Biochemist: The target is a VapC family toxin from a type II toxin-antitoxin system of Acidobacteriaceae, possibly just one domain of the protein. The starting design is an 84-residue minibinder.

Target sequence: MKLLFDSHVILWTVYEPERLSPLVTELVTDEANELYVSLATVWELGNKAVVHRLPLAGSSVERMIERIEQLGVIFLPITRSEILASINLPHHHADPFDRVLIAQAQAHQLHLLTKDAHIARYDVPILWQ

Starting design: MEDRVARALRLVPPEVRQLFVAANPGLSEDEAMAELVRRIARHPRVRAMLEAGKTGPRFRIVLGNMAESVTFGLVREDRAAAAR

Predicted complex (target, then binder):
């Protein structure tokens, strides 16, 4: 499978994997799956300083990225067409970062790893269970 | 199960185990390691992955991340107890 992390799921995978669902835990640890992290997610996490709230306080965004890389993820750059697609999504109240993830999941035919039920309103396969 | 967790943890970078030992200064190194193994072995997801025979690089990384999370949880508990 081709799997795209949302911001919460990648943070839980790196810092609090006990918070993952059984399904997501199986999917992430299955070496046959391709794991994707959007650069939109890296930007979101860096700007929100979420790293400073984690058990490894004092860790930089750079250290967070290194830990994400250890999982063997593919970082997705954001294209102009994906930005435009995210702007034109129906207004179901997803935040701008989630809207970019939805647009990228559609463009690259990815399954989105997310606990956010509001994303289910879009035409994108989501996985949590 | 605890024996399988202990073997799996030997594949995780030793600094991860050393963090837990340092977070438990009242325990010997052996006692702290046994406590870490016991805490991790309680998680159904760890048990399920080990029973399925998972030993790959991603499993080892996720297991190490869980061990760090357990260590951090102890530090938070100690701070909460001291504040009371």
């Amino acid at each position: 499978m081709k799997l795209l992390f949302d911001s919460h799921v990648i943070l839980w995978t790196v810092y609090e994997p006990e918070r993952l669902s059984p399904l997501v835990t199986e999917l992430v640890t299955d070496e046959a799956n391709e794991l994707y992290v959007s650069l939109a997610t890296v930007w979101e996490l860096g700007n929100k300083a979420v790293v400073h709230r984690l058990p490894l306080a004092g860790s930089s965004v750079e250290r967070m990225i290194e830990r994400i890389e250890q999982l063997g993820v593919i970082f997705l750059p954001i294209t102009r067409s994906e930005i435009l697609a995210s702007i034109n999504l129906p207004h179901h109240h997803a935040d701008p970062f989630d809207r970019v993830l939805i647009a990228q999941a559609q463009a690259h035919q990815l399954h989105l790893l997310t606990k956010d039920a509001h994303i289910a309103r879009y035409d994108v396969p989501i996985l949590w269970q | 199960m605890e024996d399988r967790v202990a073997r799996a943890l030997r594949l995780v970078p030793p600094e991860v185990r050393q963090l837990f030992v340092a977070a438990n200064p009242g325990l010997s190194e052996d006692e702290a390691m046994a406590e870490l193994v016991r805490r991790i072995a309680r998680h159904p997801r760890v048990r399920a992955m080990l029973e399925a025979g998972k030993t790959g690089p991603r499993f080892r990384i996720v297991l190490g991340n869980m061990a760090e999370s357990v260590t951090f949880g102890l530090v938070r508990e100690d701070r909460a107890a001291a504040a009371r």

Where does it sit?

Structural biologist: On a surface of helices and loops, mainly the target's Thr13 to Asn33, with Leu35, Arg67, Gln70 and Leu71. The binder presents its fifth helix, along with part of the fourth and nearby loops. All structures and binding effects here are computed rather than measured, and they may be mistaken.

Biochemist: The first trial is M33R. The binder's Met33, in helix 3, has no steady target contact. Is the replacement beneficial, detrimental or neutral?

Structural biologist: Strongly detrimental in the prediction, which no longer places the binder with confidence. Interface contacts don't explain it, though a charge here might disturb the binder's own fold.

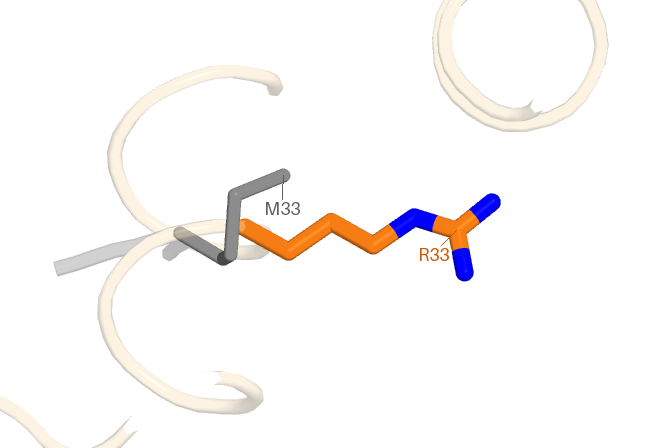
M33R, with no target residue near enough to draw; close-ups show the old side chain in gray, the new one in orange and target residues in blue. Only one of the repeated predictions is pictured each time, with dashes for its possible hydrogen bonds; only those that persist from model to model count as bonds in the text.

Biochemist: The binder's Ser69, in helix 5, hydrogen-bonds to the target's Glu18. Does S69G reduce affinity?

Structural biologist: Yes, predicted affinity falls sharply, and no reliable pose emerges. Glycine removes the side chain and adds backbone freedom, which may loosen the helix.

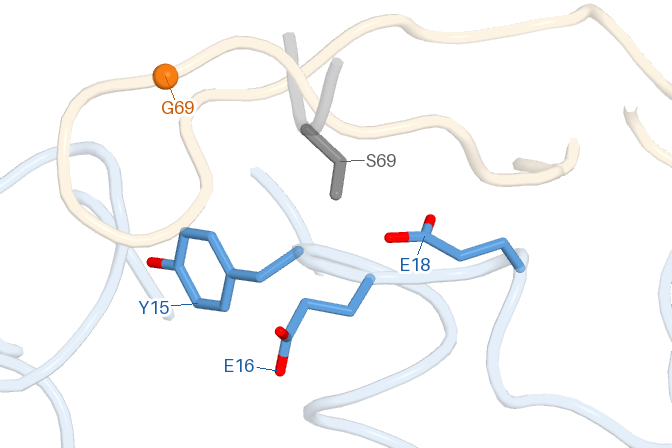
S69G beside the target's Tyr15, Glu16 and Glu18.

Biochemist: Is S69M, replacing that same partner of Glu18, likely to hurt the interaction?

Structural biologist: No, the modelled interaction stays about the same. Met69 gives up the hydrogen bond and rests against the target's Pro55. So that bond seems dispensable, perhaps because methionine suits a helix and finds other packing. The starting design remains the best design so far.

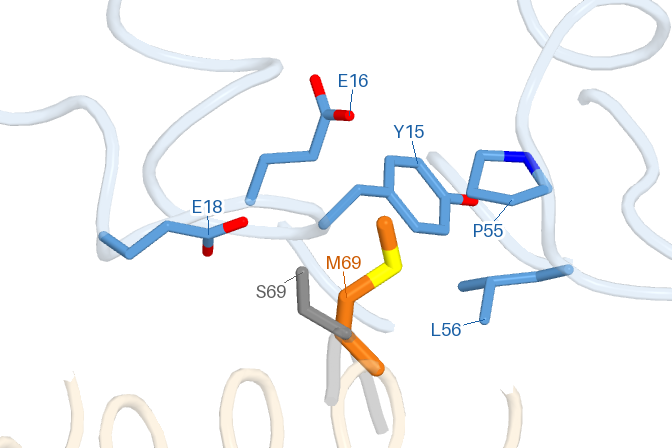
S69M with the target's Glu16, Glu18, Pro55 and Leu56.

Biochemist: R4Y changes the binder's Arg4, in helix 1, which makes no lasting target contact. How would you label it?

Structural biologist: Beneficial, by prediction, and it becomes the best design so far. Tyr4 makes no lasting contact either, but the pose shifts. The binder's His43 gains hydrogen bonds to the target's Thr25 and Leu20 backbone, while the binder's Arg45 loses its backbone bonds to Glu18 and Leu20. Any benefit is presumably indirect.

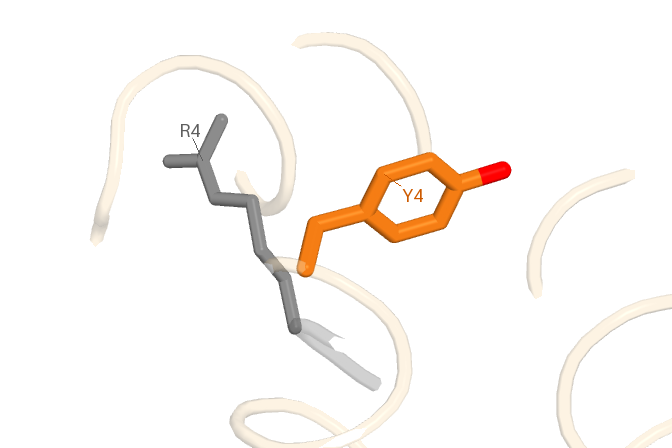
R4Y, with no target residue close enough to show.

Biochemist: Now, on top of R4Y, comes F59Q. The binder's Phe59, in helix 5, lies against the target's Thr29. Does affinity drop?

Structural biologist: No, predicted affinity increases, making R4Y/F59Q the best design so far. Gln59 still touches Thr29, and the pose moves again: Arg45 recovers its backbone bonds to the target's Glu18 and Leu20, while His43 loses its new contacts. A flexible polar side chain may suit this spot beside threonine better than a large ring.

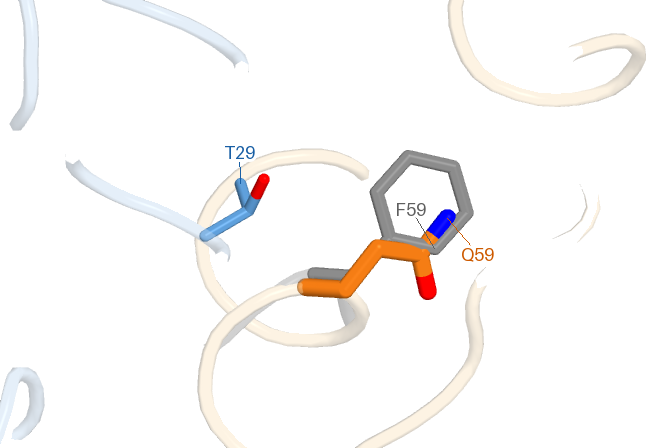
F59Q next to the target's Thr29.

Biochemist: In that design, the binder's Ile61, also in helix 5, leans on the target's Gln70. Would I61F hurt?

Structural biologist: No, binding is expected to stay much the same, so the replacement isn't kept. Phe61 reaches the target's Arg67 and Leu71 as well as Gln70. There seems to be room for a ring, but the broader contact brings no clear reward.

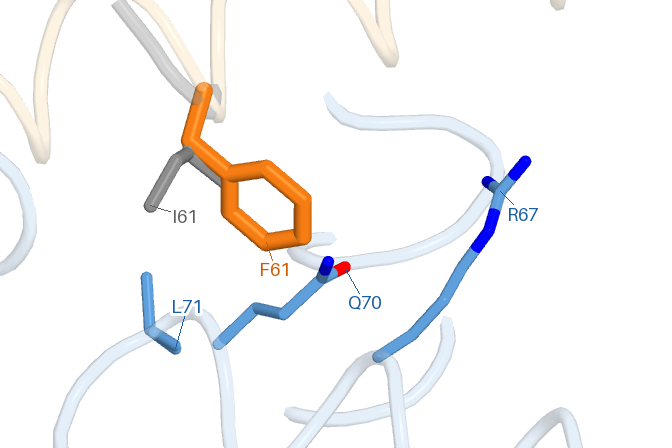
I61F among the target's Arg67, Gln70 and Leu71.

Biochemist: The binder's Met66, further along that helix, covers the target's Pro17 and Glu18. Which label fits M66S?

Structural biologist: Detrimental, with a large predicted loss and no dependable pose. Serine is probably too short and polar to cover the proline ring and the carbon stretch of the glutamate.

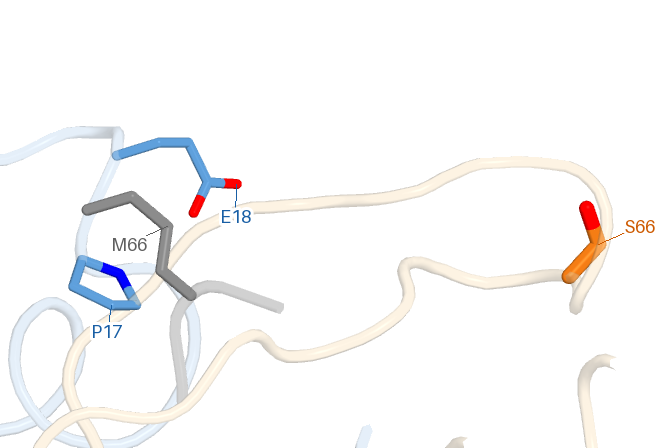
M66S facing the target's Pro17 and Glu18.

Biochemist: The binder's Ala82, near the end of helix 5, has no stable contact with the target. Does A82R lower affinity?

Structural biologist: No, computed affinity holds steady. Arg82 finds no stable partner either, so the added charge probably sits too far away to matter.

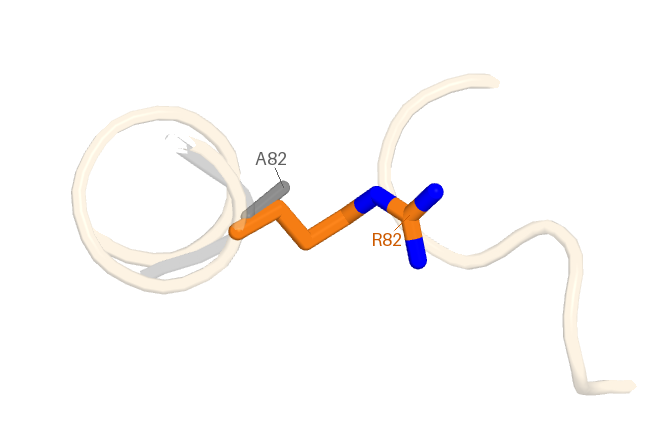
A82R, with no target residue within drawing distance.

Biochemist: E51R reverses the charge of the binder's Glu51, in helix 4, which also lacks a steady target contact. Is that likely to do harm?

Structural biologist: No, the predicted interaction is essentially unchanged. Arg51 doesn't engage the target, although the site is rich in acidic residues. Positive charge alone seems to achieve little here, and R4Y/F59Q remains the best design so far.

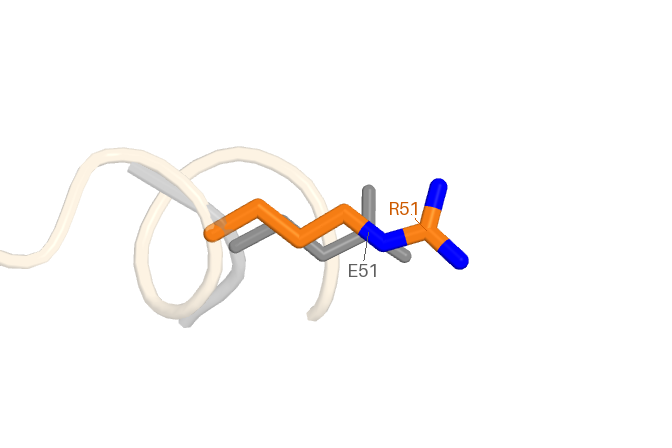
E51R, with no target residue nearby to display.

Biochemist: The binder's Pro57, at the start of helix 5, only grazes the target's Glu31. Is P57G beneficial, detrimental or neutral?

Structural biologist: Markedly detrimental in the model. Gly57 grazes Glu31 too, but the pose shifts, and the binder loses Arg45's packing against Glu18 and Lys54's salt bridge to Asp30. Proline's value probably lies in stiffening the start of the helix.

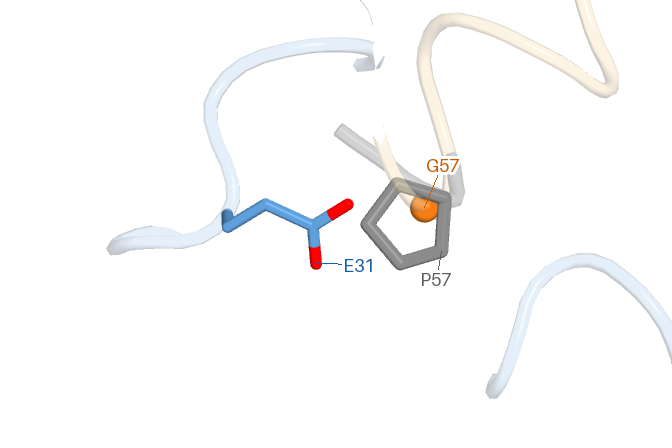
P57G near the target's Glu31.

Biochemist: Back to the binder's Ile61 and its contact with the target's Gln70. Does I61S weaken binding?

Structural biologist: Yes, predicted affinity decreases greatly. Ser61 hardly reaches Gln70 or Leu71, and the binder's Arg58 loses its bond to the target's Val28 backbone. Since isoleucine and phenylalanine both serve, serine probably offers too little surface to pack with.

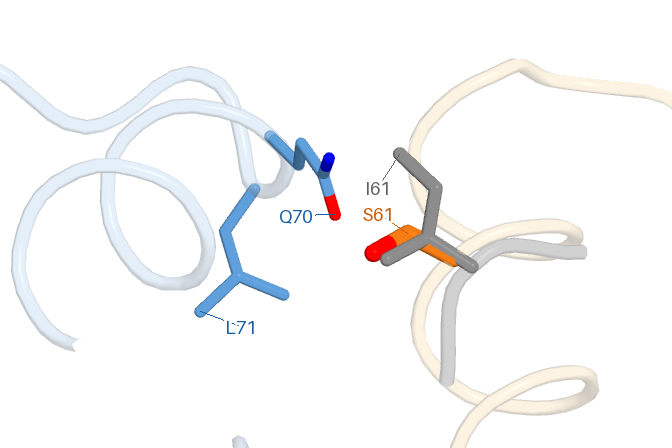
I61S opposite the target's Gln70 and Leu71.

Biochemist: The binder's Arg58, in helix 5, hydrogen-bonds to the backbone of the target's Val28, Asp30, Asn33 and Leu71. It packs against Val28, Thr29, Glu31 and Leu35, and holds Glu31 through a salt bridge and a backbone hydrogen bond. Is R58K likely to hurt?

Structural biologist: No, the modelled interaction stays about level, and Arg58 is retained. Lys58 keeps the bonds to the Asp30 and Asn33 backbone, the backbone bond to Glu31 and most of the packing. The salt bridge and the bonds to Val28 and Leu71 go. A long side chain with a positive tip that donates to backbone carbonyls seems sufficient.

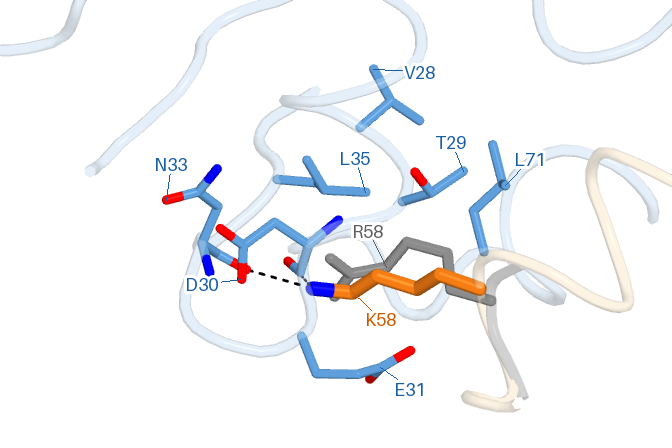
R58K among the target's Val28, Thr29, Asp30, Glu31, Asn33, Leu35 and Leu71.

Biochemist: R58T also replaces the arginine bonded to that stretch of target backbone. What is its label?

Structural biologist: Detrimental, with a steep predicted decline and no trustworthy placement. Threonine can donate a hydrogen bond, but it is uncharged and probably too short to reach those carbonyls.

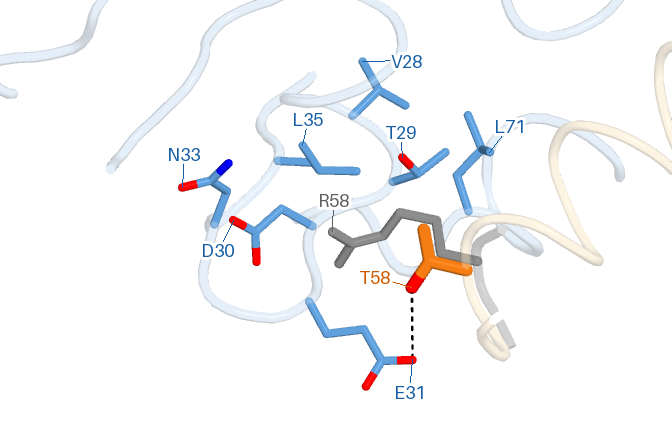
R58T with the target's Val28 to Glu31, Asn33, Leu35 and Leu71.

Biochemist: S69Y returns to the binder serine that bonds to the target's Glu18. Does it reduce affinity?

Structural biologist: Yes, heavily in the prediction, and the binding pose becomes uncertain. Methionine was tolerated before R4Y/F59Q came in, so length alone seems an unlikely cause. A broad, rigid ring may fail to fit where a flexible chain can bend away.

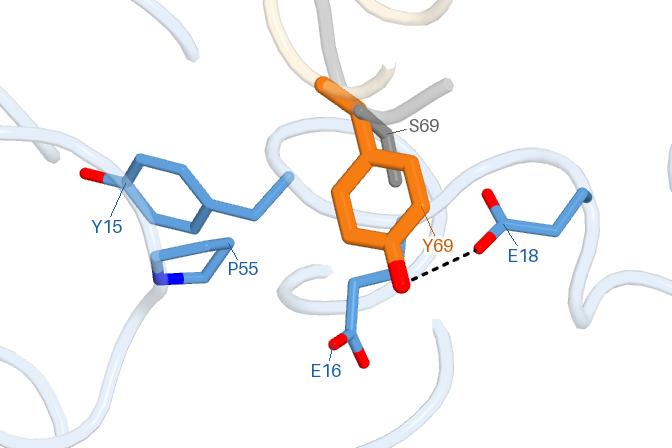
S69Y beside the target's Tyr15, Glu16, Glu18 and Pro55.

Biochemist: Would I61T, replacing the binder isoleucine that rests on the target's Gln70, harm the interaction?

Structural biologist: No, the computed interaction is about the same, and Ile61 stays. Thr61 still packs against Gln70. Threonine is serine plus a methyl group, with a branch like isoleucine's, so the position appears to accept a hydroxyl if enough bulk comes with it.

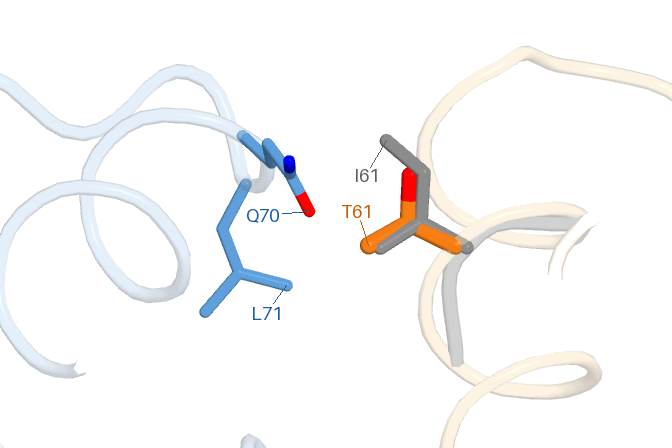
I61T alongside the target's Gln70 and Leu71.

Biochemist: The binder's Asn65, in helix 5, hydrogen-bonds to the backbone of the target's Thr13 and Val14 and packs against Val14 and Pro17. How would you classify N65L?

Structural biologist: Detrimental, by a wide predicted margin. Leu65 keeps only the contact with Val14. Leucine is similar in size but has no amide, so it probably leaves those backbone groups covered without a hydrogen-bond partner.

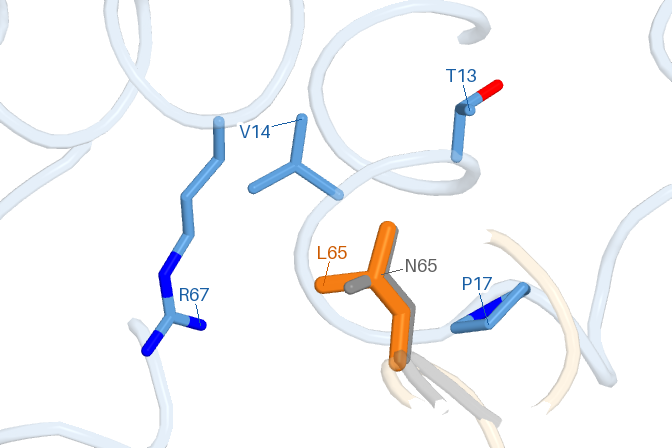
N65L with the target's Thr13, Val14, Pro17 and Arg67.

Biochemist: R58M puts methionine in place of the binder's Arg58, with its bonds to the target's backbone and Glu31. Does affinity fall?

Structural biologist: Yes, predicted affinity drops substantially. Met58 touches Thr29 and Leu71 but makes none of the hydrogen bonds. Set beside lysine, this suggests that length is insufficient without a charged, donating tip.

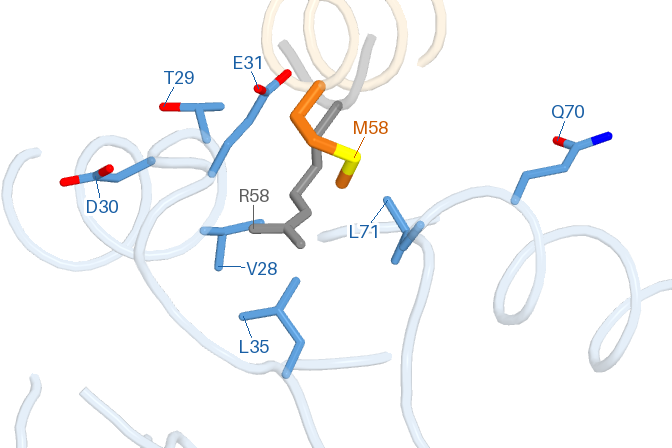
R58M near the target's Thr29, Asp30, Glu31, Leu35 and Leu71.

Biochemist: And R58Y, replacing the same arginine between the target's Glu31 loop and Leu71? Is it likely to hurt?

Structural biologist: Yes, it is expected to hurt badly, and no convincing pose is found. Tyrosine has reach and a hydroxyl, but a stiff, neutral ring probably cannot meet the carbonyls as arginine and lysine do.

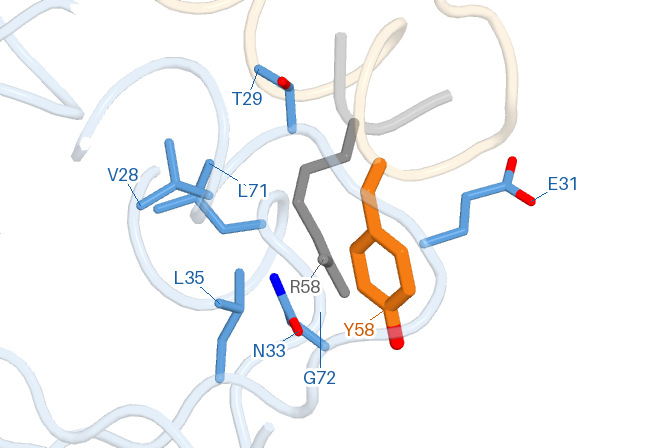
R58Y among the target's Val28, Thr29, Glu31, Asn33, Leu35 and Leu71.

Biochemist: Which design is best overall?

Structural biologist: R4Y/F59Q. It is predicted to bind far better than the start, and its interface is modelled with confidence.

Final design: MEDYVARALRLVPPEVRQLFVAANPGLSEDEAMAELVRRIARHPRVRAMLEAGKTGPRQRIVLGNMAESVTFGLVREDRAAAAR

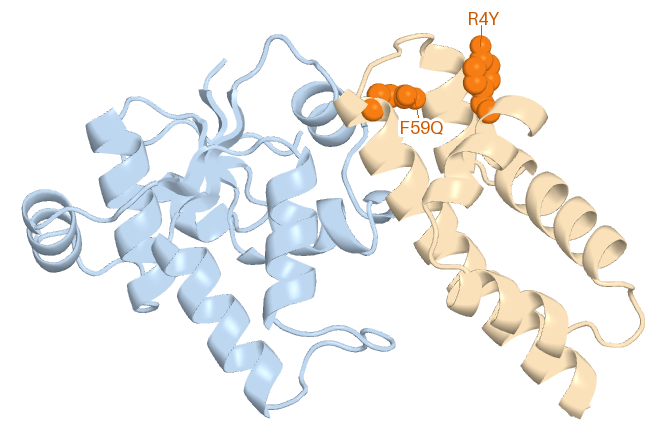
The whole final complex, with the target in pale blue, the binder in pale orange and the side chains that differ from the start as orange spheres.

Biochemist: So what does this target want from a binder?

Structural biologist: The predictions favor a helix that supplies hydrogen bonds to the target's backbone, with packing in between. On the binder, position 58 needs a long, positive side chain, arginine or lysine, for the loop from Asp30 to Asn33. Asn65 supplies an amide for the Thr13 and Val14 backbone, and Met66 covers Pro17 and Glu18. Position 61 needs some bulk against Gln70, from isoleucine, threonine or phenylalanine. Glutamine is preferred to phenylalanine at 59, and serine or methionine suits 69.

The binder's Val62 against Pro17 and Thr29, Arg45 at Glu18 and Leu20, and Glu68 paired with Arg67 also contribute contacts, though no trial tests them. Lys54's salt bridge to Asp30 can disappear without a predicted cost. Away from the interface, the models favor Tyr4 and keeping Met33.

The predictions argue against glycine at 57 or 69, serine at 61 or 66, leucine at 65, tyrosine at 69, arginine at 33, and uncharged side chains at 58.